The starting design is a nanobody modelled against a nucleotidyltransferase domain protein from an unclassified Veillonella. All structures and outcomes here come from computation, not experiment.

Target: MKTLDEIRNLIAPVLELYHVKSAYLFGSYARGEATETSDVDLFVVFDNDSISLFEVGGLLETLKEVLQMDVDLLTDGNKLTKRFQENLYRDMIHIYGDIYGEQRYIS

Starting design: QVQLVESGGGLVQPGGSLRLSCAASGFISSLSTMAWFRQAPGKEREGVSWLYLRVDLATYVDSVKDRFTISRHNANNTVYLQMNMLKPEDTAIYYCAAQRRGTYGLGPRNFQYWGQGTQVTVSS

Computed backbone of the complex, before any changes:
Amino acid sequence: MKTLDEIRNLIAPVLELYHVKSAYLFGSYARGEATETSDVDLFVVFDNDSISLFEVGGLLETLKEVLQMDVDLLTDGNKLTKRFQENLYRDMIHIYGDIYGEQRYIS
Amino acid sequence: QVQLVESGGGLVQPGGSLRLSCAASGFISSLSTMAWFRQAPGKEREGVSWLYLRVDLATYVDSVKDRFTISRHNANNTVYLQMNMLKPEDTAIYYCAAQRRGTYGLGPRNFQYWGQGTQVTVSS
Repeated sequence: MKTLDEIRNLIAPVLELYHVKSAYLFGSYARGEATETSDVDLFVVFDNDSISLFEVGGLLETLKEVLQMDVDLLTDGNKLTKRFQENLYRDMIHIYGDIYGEQRYIS
Repeated sequence: QVQLVESGGGLVQPGGSLRLSCAASGFISSLSTMAWFRQAPGKEREGVSWLYLRVDLATYVDSVKDRFTISRHNANNTVYLQMNMLKPEDTAIYYCAAQRRGTYGLGPRNFQYWGQGTQVTVSS
């Protein structure tokens, strides 16, 4: 199991390469409940609206490789139910990029 | 109720160090995030550093990254800001702030509890 600082440091170069504006951790790692088998749950916001599914898939596979862990990747292009959005926003913590980037999606 | 009291400000030369303290009292178990904000003369209050209390994870604005360290000591309910390699542009009133559980966002309007501030002056 990796610490949150280790996760942050490993993923930062990958997020920069894929032009991620900001990223947030959610799920068990954000709640302090992670175990050795827990996925890393990431919500990412991109700099632009035209990122392709191929690029998102590349980001996901690169994150899995760098972390050597399973990764669940959620993007600002995903359609989410209101209940899921509320749960996401309740738990998520900032780990990369624009400190105030979340305001577009949670305020 | 939560009450926050800052201390540790002062006058220091460029390149020097200071450690700010924020003592919290009251219903502190209701808090999710503690933070340091600062306000320079003629400028708006800005975030400096945040500590997510549940997971003990720190976040910093780029201008202070690698120079400032936020930490806490649970036994006395105190959050610290260690400020190293201080520059004249770090001169400001520094405020401790806290956010209730269930609140999200790192801007000042998302923080419910505020200290009175402590002055930091970096001058030769």

Numbering is sequential along each chain. In CDR2, W50 rests on target I99 and Y100, Y52 on strand residue I93, and R54, V55 and L57 on a largely helical patch including L4, R8 and R31. Binder A58 hydrogen-bonds to target R8 through its backbone. In CDR3, Y104 meets target Y89 and I106, and L106 meets I99.

This design is the first baseline. Mutations always name binder residues.

What do Y52W, L57Y and L106I do together? Y52 touches target I93 and hydrogen-bonds to the H94 backbone, L57 touches L4, R8 and I93, and L106 touches I99.

Result: The combination is predicted to be strongly deleterious, with no reliable pose. Larger rings may crowd CDR2, but no mutation is isolated.

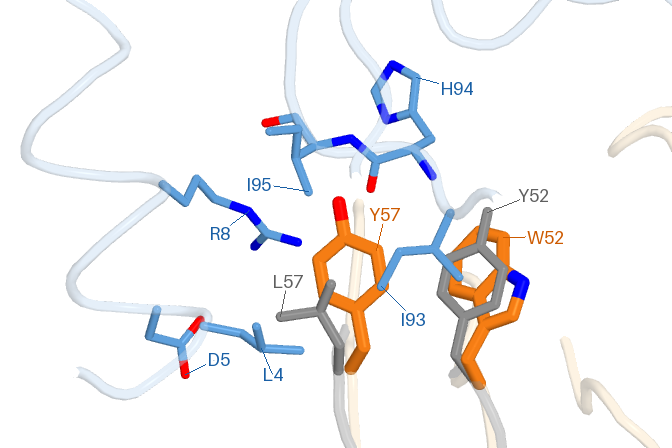
L57Y and Y52W overlaid on the baseline pose near target R8 and I93, with old side chains gray, new ones orange and target residues blue. These views use one predicted model apiece and draw its polar contacts as dashes; the text goes by what most predictions agree on, which may be fewer bonds.

What does Y104F do? The tyrosine lies against target Y89 and I106.

Result: It is predicted to be beneficial and becomes the baseline. Phenylalanine keeps both contacts and adds target Y24, M92 and E102, while binder G47 and T59 reach target Y100 and I99. Losing the hydroxyl probably suits this largely hydrophobic site.

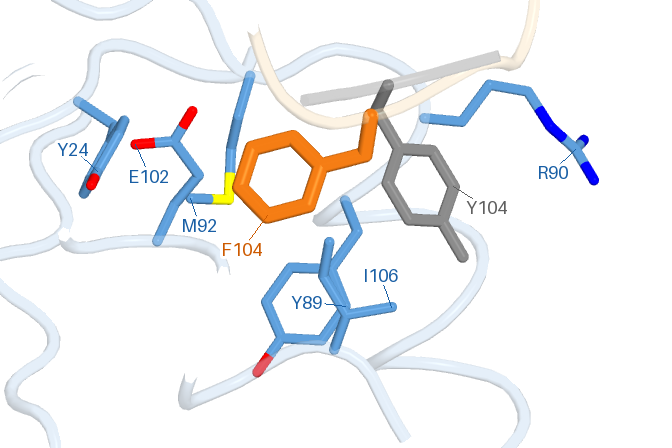
Y104F among target Y24, Y89 and M92.

How do Y52W, F104Y and L106S fare? Y52 meets target I93 and H94, F104 the Y24/Y89 site, and L106 meets H94 and I99, with a backbone hydrogen bond to E102.

Result: A strongly deleterious effect is predicted, and placement is uncertain. Restoring the hydroxyl may contribute, though the other mutations could matter more.

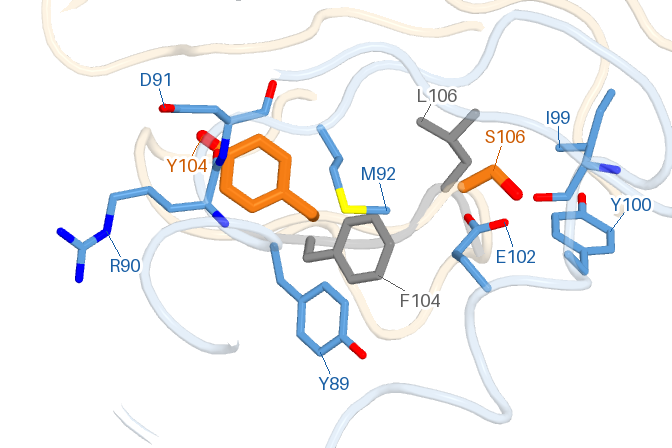
F104Y and L106S overlaid near target Y89 and I99.

What about F104M, G105Y and L106H? F104 occupies the target's Y24/Y89 site, G105 grazes E102, and L106 contacts H94, I99 and E102.

Result: The trio is predicted to be beneficial and is carried forward. M104 contacts target Y24, F43 and Y89, with a backbone hydrogen bond to Y24. Y105 covers target G101 and E102, and H106 pairs backbones with I99 and Y100. Binder R54 gains a salt bridge to target D91, and P108 settles on Y100. CDR3 seems to fit more closely, though credit cannot be divided.

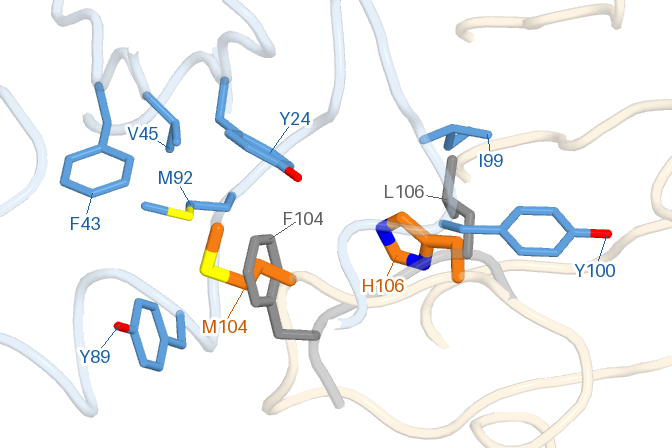
F104M and L106H near target Y24, F43 and I99, with the old binder overlaid on the new pose.

What follows from V55A, Y105G and H106N? V55 touches target L4 and I93, Y105 covers G101 and E102, and H106 pairs with I99 and Y100.

Result: These are predicted to be strongly deleterious, leaving no dependable pose. All three shrink side chains, probably sacrificing packing.

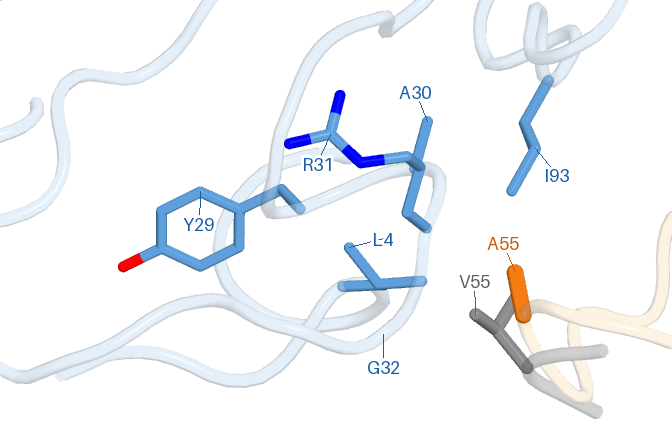
V55A overlaid near target L4 and I93.

What does Y52R do? Y52 lies on target I93 and H94 and hydrogen-bonds to the latter's backbone.

Result: Arginine is predicted to be strongly deleterious, with the pose unresolved. A flexible, charged chain probably replaces the flat ring poorly.

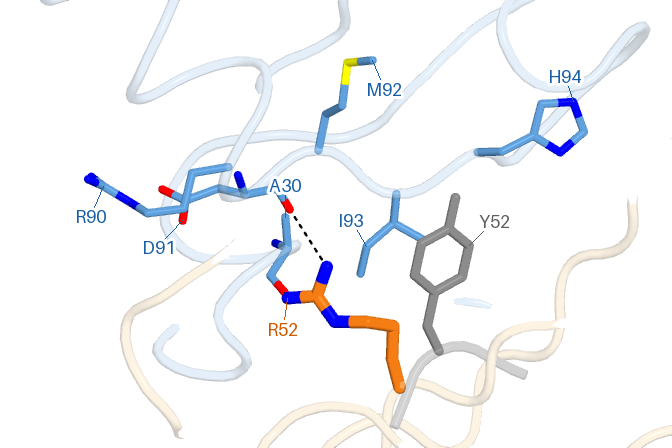
Y52R beside target I93 and H94.

How does G107P fare? G107 only brushes target Y100 and E102.

Result: It is predicted to be neutral, so the baseline stays. Proline contacts target Y100, and binder Y105 trades E102 for I99 and Y100, but H106 loses its backbone bond to Y100. Gains and losses may cancel.

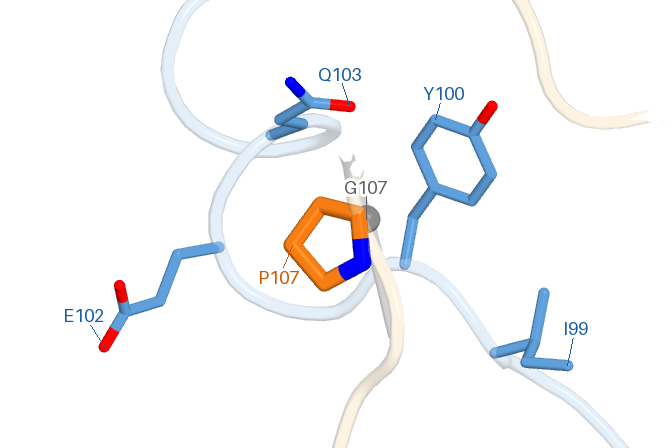
G107P beside target Y100 and E102.

What happens with M104Y, Y105G and H106N? M104 contacts target Y24, F43 and Y89, while the other two line the target loop from I99 to E102.

Result: The prediction is strongly deleterious, without a trustworthy pose. Disturbing three neighbouring contacts may unseat CDR3.

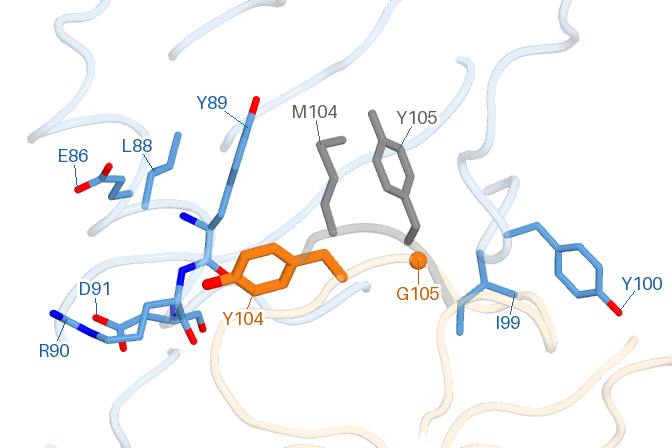
M104Y and Y105G overlaid near target Y89 and Y100.

What about Y52V? The tyrosine rests against target I93 and H94.

Result: Valine is predicted to be strongly deleterious, and no clear pose emerges. Hydrophobicity alone seems insufficient, perhaps because valine lacks the ring's reach.

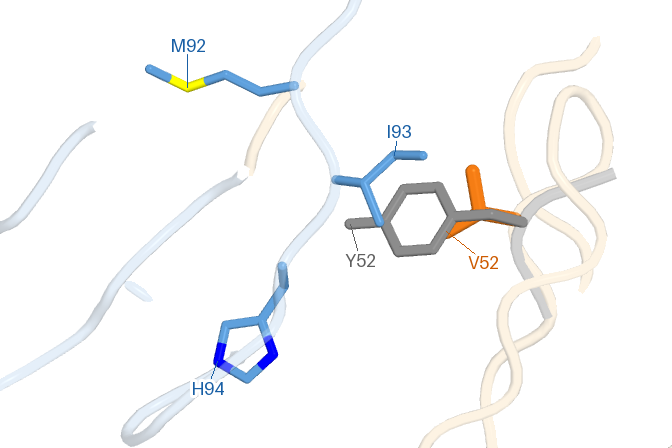
Y52V overlaid near target I93 and H94.

What do Y52F, T59S and N110Y do? Y52 packs and hydrogen-bonds at target I93/H94, T59 hydrogen-bonds to R8 and touches I99, and N110 skims E102.

Result: Together they are predicted to be beneficial, giving a new baseline. F52 retains the packing without the hydrogen bond, suggesting the ring matters more than the hydroxyl. S59 keeps only target R8. Y110 lies against target E102 and hydrogen-bonds to it, a plausible but unisolated source of the gain.

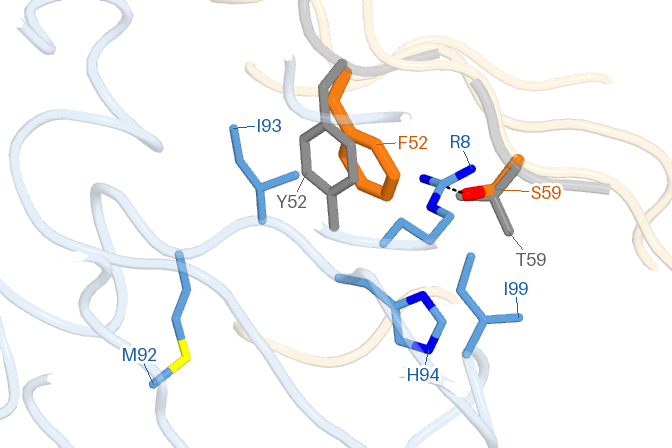
Y52F and T59S near target R8, I93 and H94.

How do W50G, T103L and R109S fare? W50 covers target I99 and Y100, while T103 and R109 only graze target Y89 and R104, respectively.

Result: The set is predicted to be strongly deleterious, with no credible placement. Losing tryptophan's broad surface is the likeliest cause.

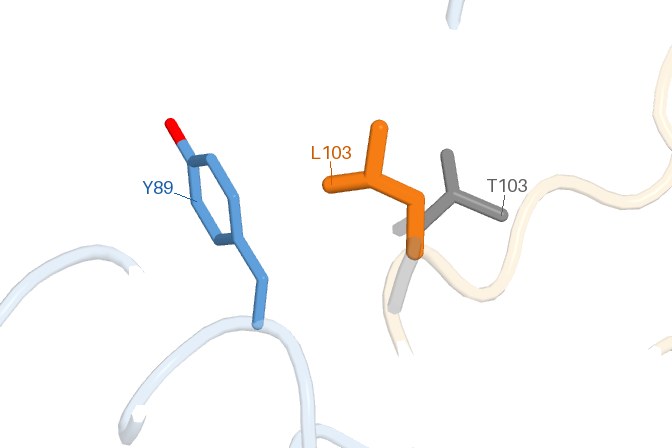
T103L overlaid near target Y89.

What comes of R101K, Y105G and H106N? R101 has no lasting target contact, while Y105 and H106 follow the target's I99–E102 loop.

Result: A strongly deleterious outcome is predicted, with an uncertain pose. Every design containing Y105G and H106N has fared this way, which points to that pair.

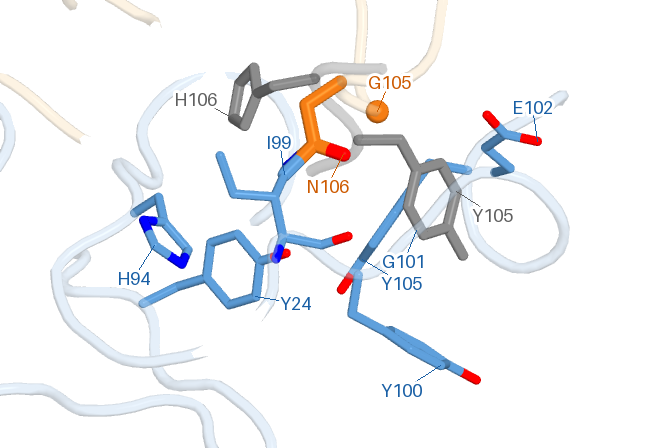
H106N and Y105G near target I99, Y100 and E102.

What about L57Y, G102I and Y105R? L57 touches target L4 and R8, G102 brushes Y89 and R90, and Y105 covers G101 and E102.

Result: They are predicted to be strongly deleterious, yielding no settled pose. Crowding or lost aromatic packing could explain it, even though arginine might complement target E102.

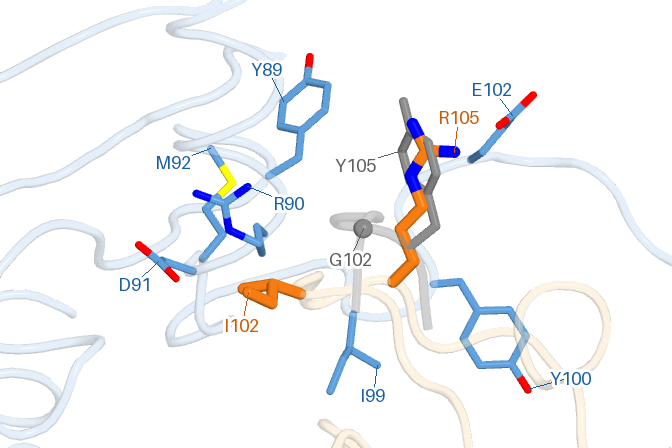
Y105R and G102I overlaid near target Y89 and E102.

What does S59T do? The serine hydrogen-bonds to target R8.

Result: This reversal is predicted to be neutral and is not kept. Threonine preserves the bond, and both it and F52 touch target I99. The earlier gain therefore probably came from Y52F, N110Y or both.

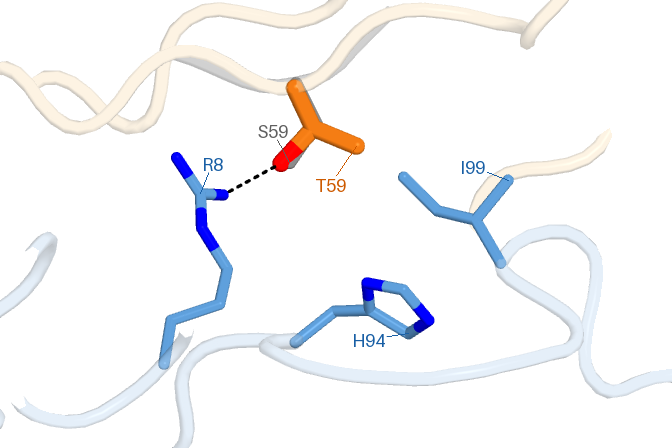
S59T near target R8 and I99.

What follows from W50G, L57F and P108N? W50 contacts target I99 and Y100, L57 contacts L4 and R8, and P108 contacts Y100.

Result: The modelled effect is strongly deleterious, with no reliable pose. Stripping two partners from target Y100 may be responsible, as may the ring at 57.

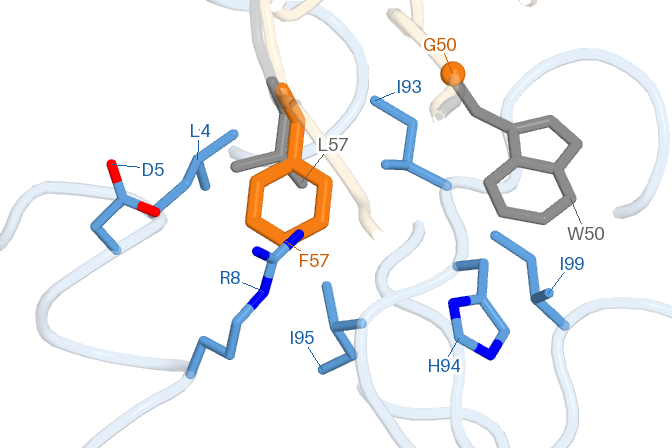
L57F and W50G overlaid near target L4, R8 and I99.

How does H106L fare? H106 touches target I99 and pairs backbones with I99 and Y100.

Result: Leucine is predicted to be strongly deleterious, leaving the pose undefined. The contacts do not explain this, since leucine can make backbone bonds too and served in earlier baselines. The remodelled CDR3 may depend on histidine.

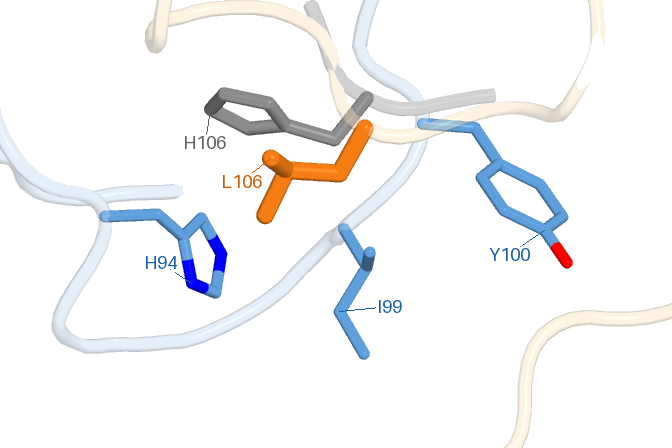
H106L beside target H94, I99 and Y100.

The best design overall carries Y52F, T59S, Y104M, G105Y, L106H and N110Y. It is predicted to be far better than the start, with a confidently modelled interface.

Final design: QVQLVESGGGLVQPGGSLRLSCAASGFISSLSTMAWFRQAPGKEREGVSWLFLRVDLASYVDSVKDRFTISRHNANNTVYLQMNMLKPEDTAIYYCAAQRRGTMYHGPRYFQYWGQGTQVTVSS

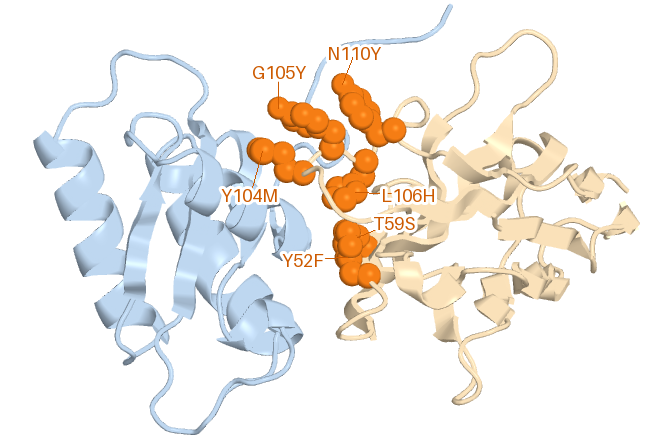
The final complex, target pale blue and binder pale orange, with side chains that differ from the start as orange spheres.

Against this target, the predictions favor a hydrophobic side chain without a hydroxyl at binder 104, facing target Y24, F43, Y89 and M92. Along the target's I99–E102 loop, they favor binder W50, Y105, H106, P108 and Y110, though only histidine was tested alone. Target I93 and H94 suit phenylalanine or tyrosine at binder 52. Target R8 accepts serine or threonine at 59, and the favored designs keep aliphatic V55 and L57 against target L4 and R54 near D91.

The predictions argue against arginine or valine at 52 and, in the final CDR3, leucine at 106. On weaker evidence from combined mutations, they also disfavor tryptophan at 52, aromatics at 57, glycine at 50, and Y105G paired with H106N.